# Changes to a minibinder against a DUF4256 domain protein

The target is the DUF4256 domain-containing protein from Haploplasma modicum.

Target sequence: MEKYNELLNLLEKRFKENANRHKNVKWETIYNKINNDSTLKILANMEKTGGEPDLVIINERFAYVDLVKESPSHRRSLCYDDLALEKRKLNKPNGSALALSLKLGLTLLNEEEYKLVQNIEKIDEKTSSWLNTPKDIRTLNGAIFGERRFNHVFISANGAESYYASRGFRTIYYL

Starting binder sequence: SEKEKKIRKRLRKFLEEVREDAKTNPVYEGLSKEKLDMIIFKAARLLDQLYYALVEGEPVDVEDQFENIRKDARWNARQ

Predicted complex (target, then binder):
């Protein structure tokens, strides 16, 4: 608990500074749900990798989502998953978005979650985010991503093995 | 700046290479004009994002990014 006091203070400050994200939810309610070692470890992983997590409500559930305006460089230039990474012969990226998220104890936003989050905050206006990809698309060697351009949200696809300097990922943790 | 102008020129040149690939590569045969225009538009958006990263000073292998964009355009043509 003591090793997470700085994180808890930061999360409280972010929560209170961004009331539009939380639909009148009180911080004390959230504090009581997150103030345990297993949850705080996951939230620390989101923070230390630059996600700037904050609380949102998605389909009547509380969730912490990476809400940083643009994913930082160390969360970018990744291909979609480790299967795609293994298939690259040349110029391999250092990892994959799905594998890194899972290693942190997290999951990628899916398409529905991403659209809901984009209704709460304008994110990915310069970068883009790999999204949890449906099996039928992945079977065709693709993966989906989201971005905001012209103030509209787009969901599109690239080959799963591709990587781009502006392509990162965003994670979600349901409480 | 002069560096930014050189970057834009290189990216425009590459986009024209994608357009020429679309005229000659069999993977694009039979596509509607609308589908082809969308594929080229997607490539242009990826190049705009690459421009952003290069201006911000990100360590980027530009030729590898070009190959990623070319392969993605061809992948889209197969879908």
């Amino acid at each position: 608990m003591e090793k997470y006091n700085e994180l808890l203070n930061l999360l409280e400050k972010r929560f209170k500074e961004n009331a539009n994200r939380h639909k009148n939810v009180k911080w004390e309610t959230i504090y009581n749900k997150i103030n345990n070692d297993s949850t705080l470890k996951i939230l620390a992983n989101m923070e230390k990798t630059g996600g700037e997590p904050d609380l949102v409500i998605i389909n009547e559930r509380f969730a912490y989502v990476d809400l940083v305006k643009e994913s930082p460089s160390h969360r970018r230039s990744l291909c979609y998953d480790d299967l795609a990474l293994e298939k690259r012969k040349l110029n391999k990226p250092n990892g994959s978005a799905l594998a890194l998220s899972l290693k942190l104890g997290l999951t990628l936003l899916n398409e529905e979650e991403y659209k809901l989050v984009q209704n709460i905050e304008k994110i990915d206006e310069k970068t883009s985010s790999w999204l949890n990809t449906p099996k039928d698309i992945r079977t065709l060697n693709g993966a989906i991503f989201g971005e905001r351009r012209f103030n509209h949200v787009f969901i599109s696809a690239n080959g799963a093995e591709s990587y781009y300097a502006s392509r990162g990922f965003r994670t979600i943790y349901y409480l | 700046s002069e560096k930014e102008k050189k970057i834009r020129k290189r990216l425009r040149k590459f986009l024209e290479e994608v357009r020429e690939d679309a005229k000659t590569n069999p993977v694009y045969e039979g596509l509607s004009k609308e589908k082809l225009d969308m594929i080229i538009f997607k490539a242009a958006r990826l190049l705009d994002q690459l421009y952003y990263a290069l201006v911000e000073g990100e360590p980027v292998d530009v030729e590898d990014q070009f190959e990623n964009i070319r392969k993605d355009a061809r992948w889209n043509a197969r879908q």

Every structure and effect described here is predicted, and nothing rests on binding measurements.

## R45Q and D64N

Binder R45, in helix 2, forms a salt bridge with target E147. Binder D64, in helix 3, forms another with target R88 and hydrogen-bonds to target N91 and Y163. The R45Q/D64N variant's affinity is estimated to be far below the starting design's. It cannot be placed reliably on the target. Neutral amides cannot form salt bridges, a likely cause, though either change could be responsible.

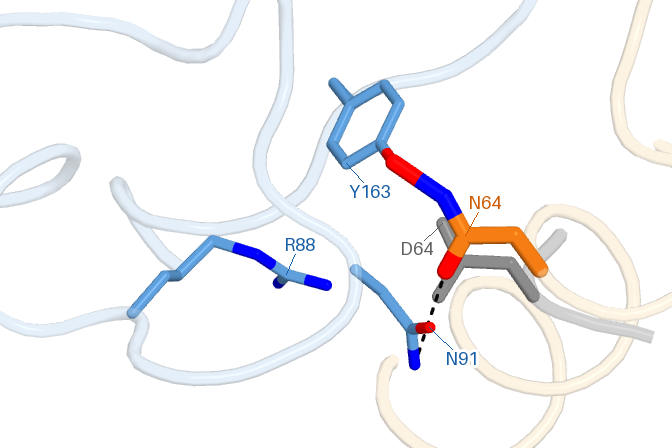
D64N beside target R88, N91 and Y163, with the old side chain gray, the new one orange and target residues blue. Only one of the repeated predictions is pictured each time, with dashes for its possible hydrogen bonds; the description keeps to bonds found in a majority of the models.

## Q49N and N68E

Binder Q49, in helix 2, hydrogen-bonds to target E147 and S166. Binder N68, in helix 3, hydrogen-bonds to target R88 and the backbone of Y163. With Q49N and N68E, the binder is predicted to perform like the current lead, still the starting design. N49 bonds to target E147 and R149, and E68 forms a salt bridge with R88, while binder D72 loses its bond to target G159. Gains and losses may cancel, and neither change is kept.

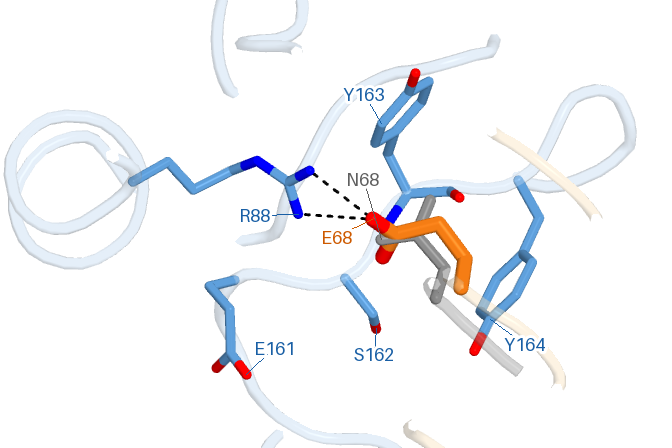
N68E with target R88, Y163 and Y164.

## D72L

Binder D72, in helix 3, hydrogen-bonds to target N158 and the backbone of G159. As a variant of the current lead, D72L is expected to be a much weaker binder. No dependable bound structure emerges, probably because leucine leaves these polar groups without a partner.

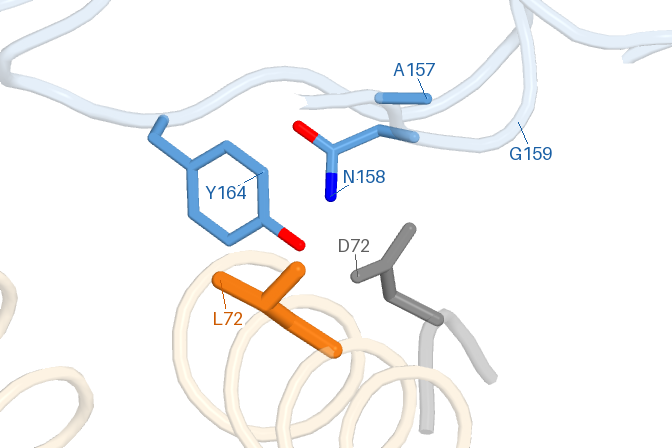
D72L with target N158, G159 and Y164.

## D61E

Binder D61 lies in a loop, without lasting target contact. For the D61E variant, the interface is modelled to bind about as before, and the change is not kept. E61 retains the charge and also stays clear of the target, which likely explains the indifference.

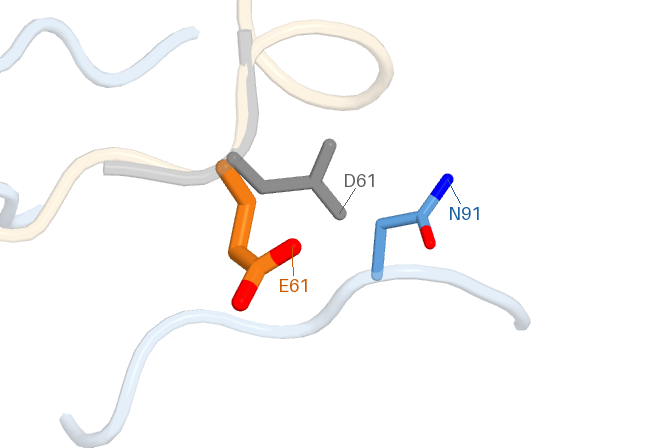
D61E near target N91.

## Y52H and E58L

Binder Y52, in helix 2, has no consistent target contact, while the binder's loop residue E58 forms a salt bridge with target R76. Adding Y52H and E58L is predicted to weaken binding. The binding mode becomes uncertain. Losing the salt bridge is a plausible cause, but the histidine may contribute.

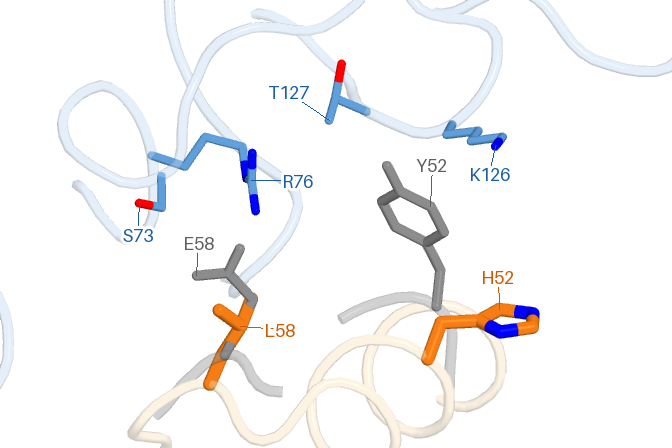
E58L and Y52H with target R76, K126 and T127.

## Q49K

Besides its hydrogen bonds to target E147 and S166, binder Q49 rests against target R149. The Q49K variant's affinity is estimated to be far lower than the current lead's. Its placement is unreliable. A long, positive side chain may be crowded here and repelled by target K126 and R149.

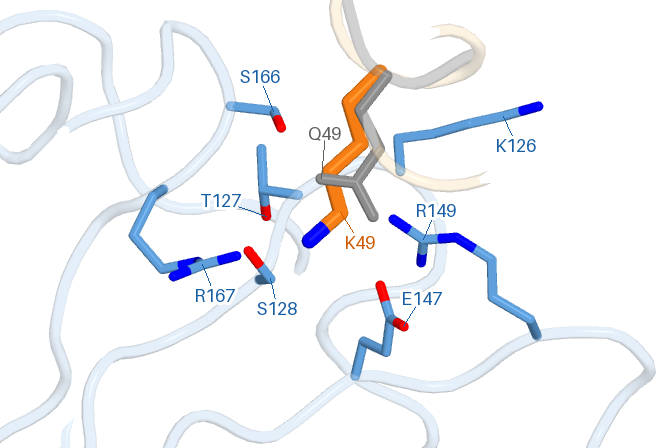
Q49K laid onto the earlier design's pose, with target K126, E147, R149 and S166.

## Q49G and A53T

Binder Q49 reaches target E147, R149 and S166, and A53, a helical turn further on, only grazes target A165. With Q49G and A53T, the binder is predicted to outperform the current lead by a wide margin, and this variant becomes the lead.

G49 makes only glancing contact, while T53 sits against target A165 and S166. Binder F41 now meets target F150 and F154, and binder R45 also reaches F154, although binder N68 loses its bond to target R88. Removing the glutamine may let helix 2 settle closer while threonine fills space nearby, but neither change is tested alone.

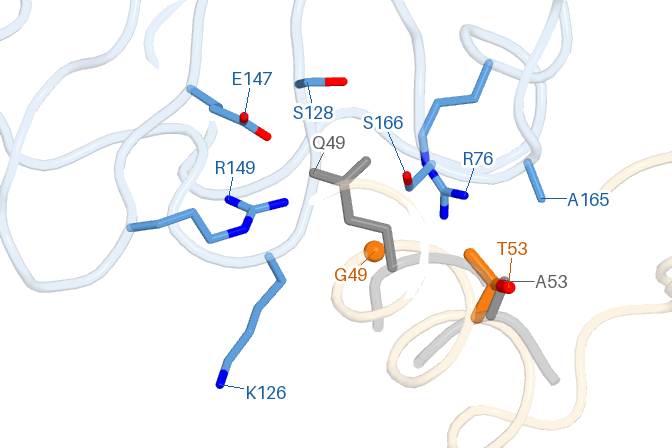
Q49G and A53T with target E147, R149, A165 and S166.

## R45W

Binder R45 now pairs with target E147, hydrogen-bonds to S156 and lies along R149 and F154. As a variant of the current lead, R45W is expected to bind much more weakly. W45 touches target E147, R149, F150 and F154 but offers no charge. Binder F41 loses its aromatic contacts, and binder D48 its salt bridge with target R149. The bulky ring probably displaces its neighbors as well as sacrificing the charge pair.

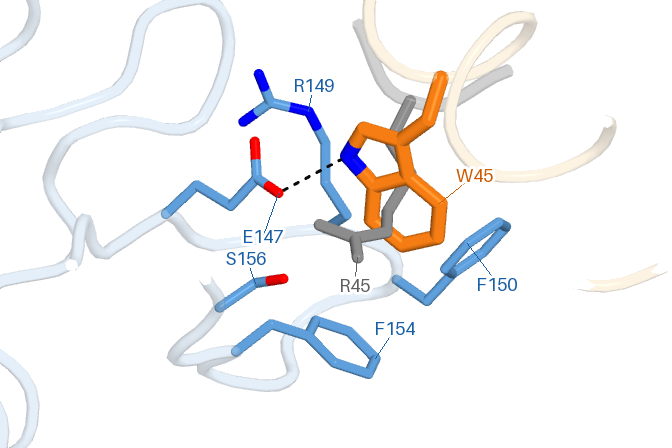
R45W with target E147, R149, F150, F154 and S156.

## L11N

Binder L11, in helix 1, has no sustained contact with the target. For the L11N variant, the interface is predicted to bind better, and the change is carried into the current lead. N11 also stays away from the target. Binder W75 gains contact with target N141, but the contacts do not explain how so distant a change helps.

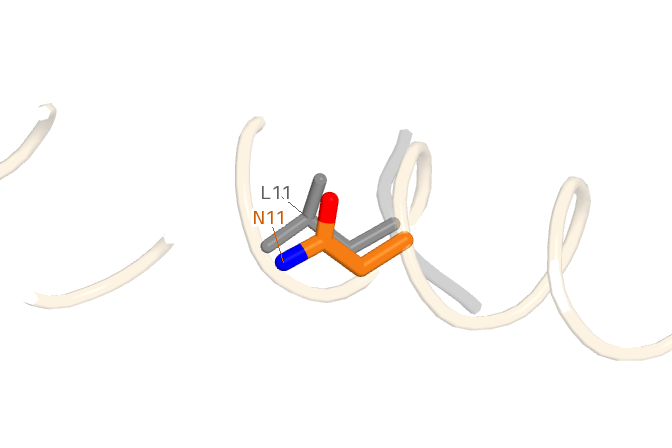
L11N, with no target residue close enough to be drawn.

## F41S and Y52F

In helix 2, binder F41 lies against target F150 and F154, and binder Y52 now against target K126 and T127. Adding F41S and Y52F is predicted to weaken binding greatly. F52 keeps both contacts, whereas S41 leaves the target, and binder R45 and D72 each lose a hydrogen bond. The missing aromatic packing is the likelier cause, though the tyrosine hydroxyl could also matter.

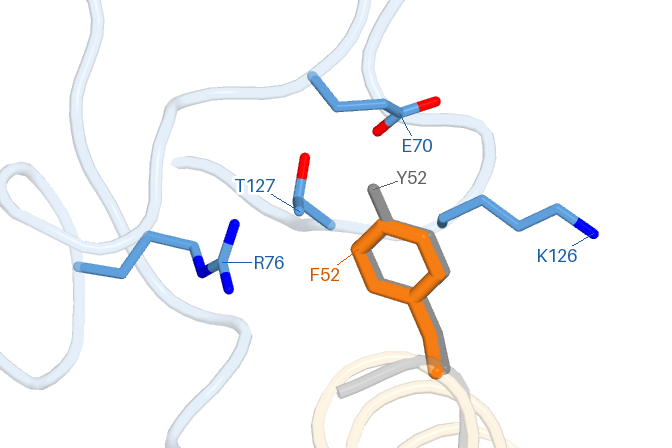
Y52F with target K126 and T127.

## L50Q

Binder L50, in helix 2, merely brushes target S166. The L50Q variant's affinity is estimated to be far below the current lead's. Q50 makes the same light contact, yet binder D72 loses contacts with target N158, G159 and S162. Leucine may support the binder's own core, holding its helices in position.

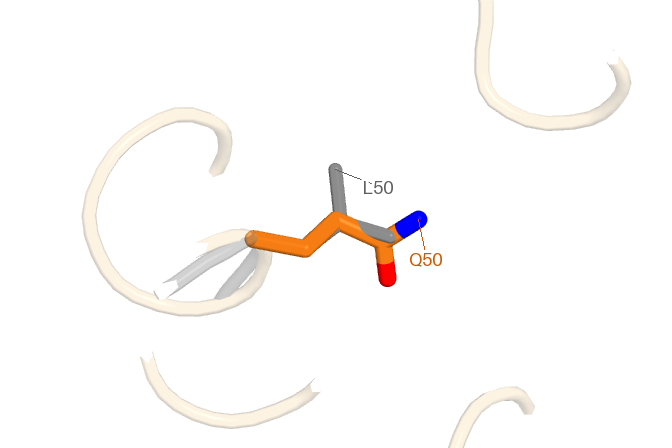
L50Q, with no target residue close enough to be drawn.

## R45G and G49S

Binder R45 holds target E147, R149, F154 and S156, while binder G49 lightly touches target K126, R149 and S166. With R45G and G49S, the binder is predicted to fall far short of the current lead. S49 gains a hydrogen bond to target R149, but G45 loses the arginine's contacts and binder F41 disengages. Losing arginine probably dominates, although serine could add crowding.

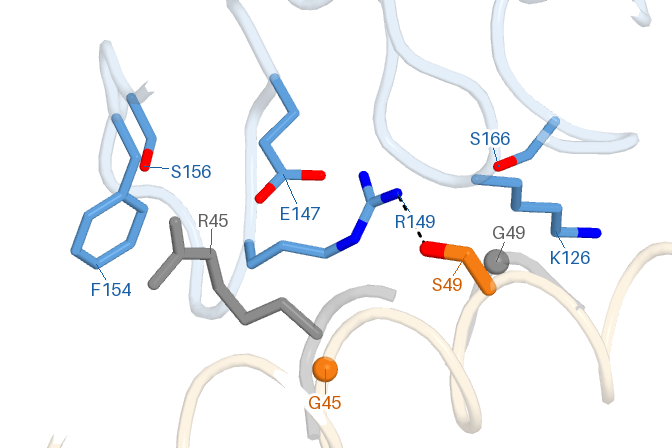
R45G and G49S with target E147, R149, F154 and S166.

## L46F

Binder L46, in helix 2, rests on target Y164. As a variant of the current lead, L46F is expected to be a weaker binder. F46 keeps that contact and adds target F145, but binder W75 loses its hold on target L140 and N141. The larger ring may nudge helix 3 away.

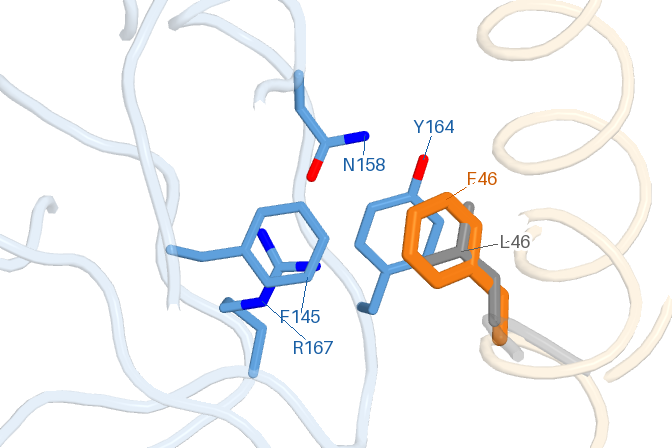
L46F with target F145 and Y164.

## N68R and D72N

Binder N68 hydrogen-bonds to the backbone of target Y163 and rests on Y164. Binder D72 bonds to target N158, G159, S162 and Y164. For the N68R/D72N variant, the interface is modelled to bind far worse. R68 brings positive charge close to target R88, N72 keeps only the bond to N158, and binder W75 loses contacts. Repulsion and a thinner hydrogen-bond network could both contribute.

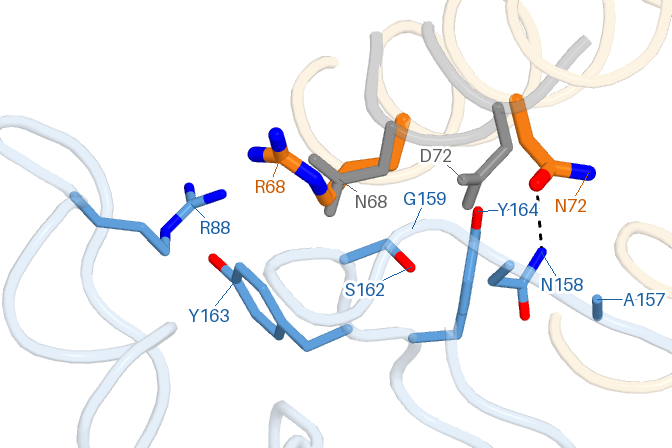
N68R and D72N with target R88, N158, G159, S162 and Y164.

## Y52I

Binder Y52 spans target K126 and T127. Adding Y52I is predicted to make binding much weaker. I52 reaches only K126, and binder R45 and D72 lose hydrogen bonds to target S156 and S162, respectively. A short, branched side chain seems unable to cover this surface as the flat ring does.

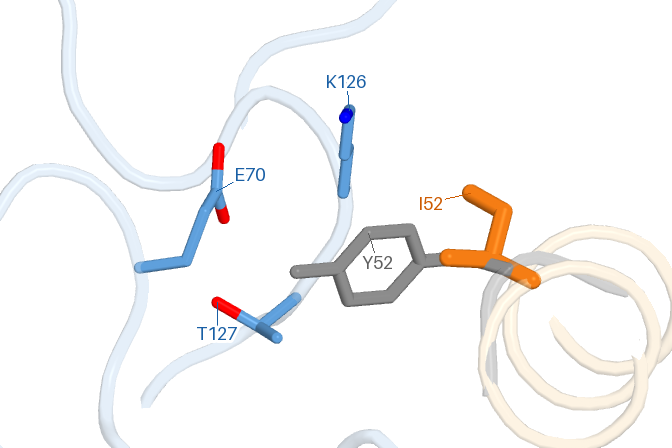
Y52I with target E70, K126 and T127.

## E29K and T53V

Binder E29 sits in a loop with no persistent target contact, while binder T53 lies against target A165 and S166. The E29K/T53V variant's affinity is estimated to be far lower than the current lead's. No trustworthy complex is obtained. Valine resembles threonine in shape, so the missing hydroxyl may matter, but the charge reversal cannot be excluded.

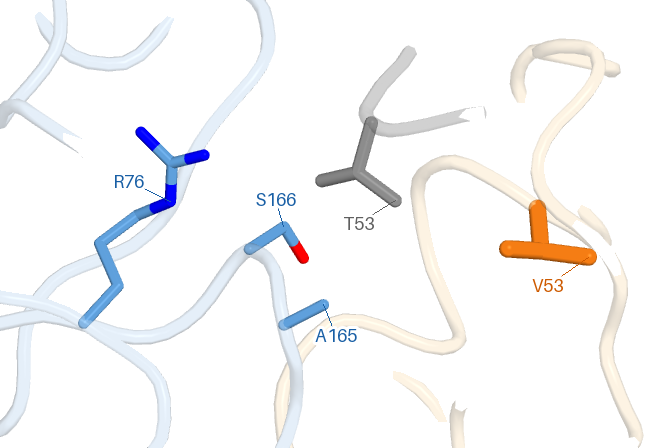
T53V laid onto the earlier design's pose, with target R76, A165 and S166.

## L46A and Y52R

Binder L46 contacts target Y164, and binder Y52 contacts target K126 and T127. With L46A and Y52R, the binder is predicted to underperform the current lead. A46 still touches Y164, while R52 retains only K126. Reduced packing at either position may outweigh a new salt bridge between binder E56 and target K126.

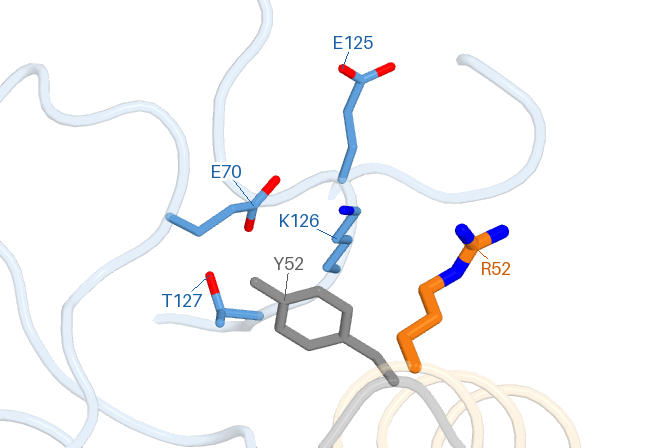
Y52R with target E125, K126 and T127.

## Y52M and D64N

Binder Y52 covers target K126 and T127, and binder D64 hydrogen-bonds to target N91 and Y163. As a variant of the current lead, Y52M/D64N is expected to be a far weaker binder. Its position on the target is unresolved. Losing either the ring or the negative charge could account for this.

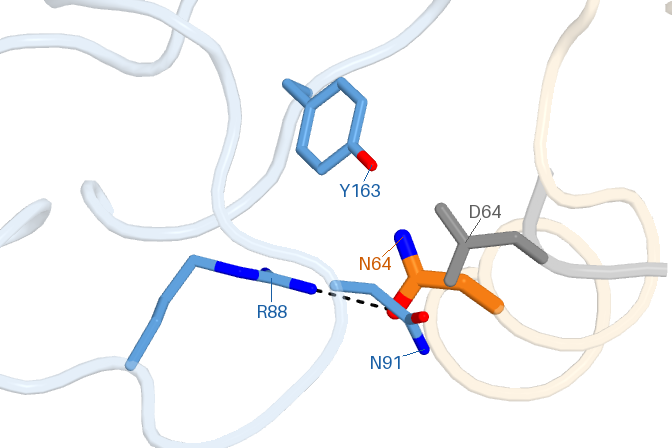
D64N with target R88, N91 and Y163.

## What this target wants from a binder

The best design carries L11N, Q49G and A53T. It is predicted to bind far better than the starting design, with a confidently modelled interface.

Final binder sequence: SEKEKKIRKRNRKFLEEVREDAKTNPVYEGLSKEKLDMIIFKAARLLDGLYYTLVEGEPVDVEDQFENIRKDARWNARQ

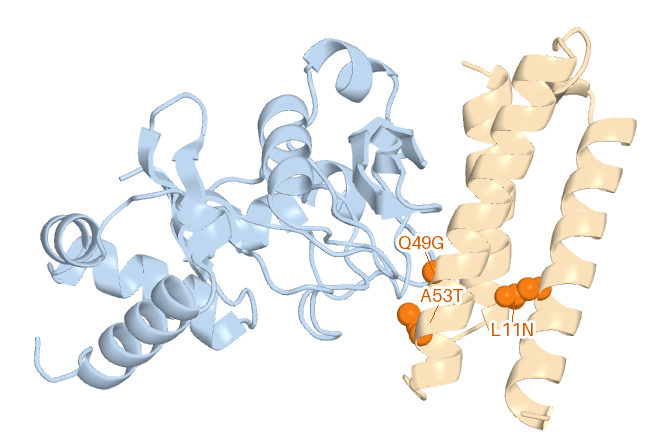
The final complex, with the target pale blue, the binder pale orange and side chains that differ from the start as orange spheres.

On binder helix 2, the predictions favor arginine at 45 for target E147, a ring at 52 for target K126 and T127, and leucine at 46 against target Y164. They favor glycine at 49 together with threonine at 53 beside target A165 and S166, and probably an aromatic residue at 41 for target F150 and F154.

On helix 3, they favor a hydrogen-bond acceptor at 72, with aspartate reaching target N158, G159, S162 and Y164. Binder Q65, N68 and I69 gather around target Y164, and binder W75 covers target N141, G142 and A157 to G159, though positions 65, 69 and 75 are never varied. Acidic residues at binder 58, facing target R76, and 64, facing target N91 and Y163, look worth keeping, but are only tested in paired changes.

The predictions argue against bulky rings at binder 45 or 46, lysine at 49, leucine at 72 and probably positive charge at 68 near target R88. Residues with little or no target contact also count: the predictions favor keeping leucine at binder 50 and placing asparagine at 11.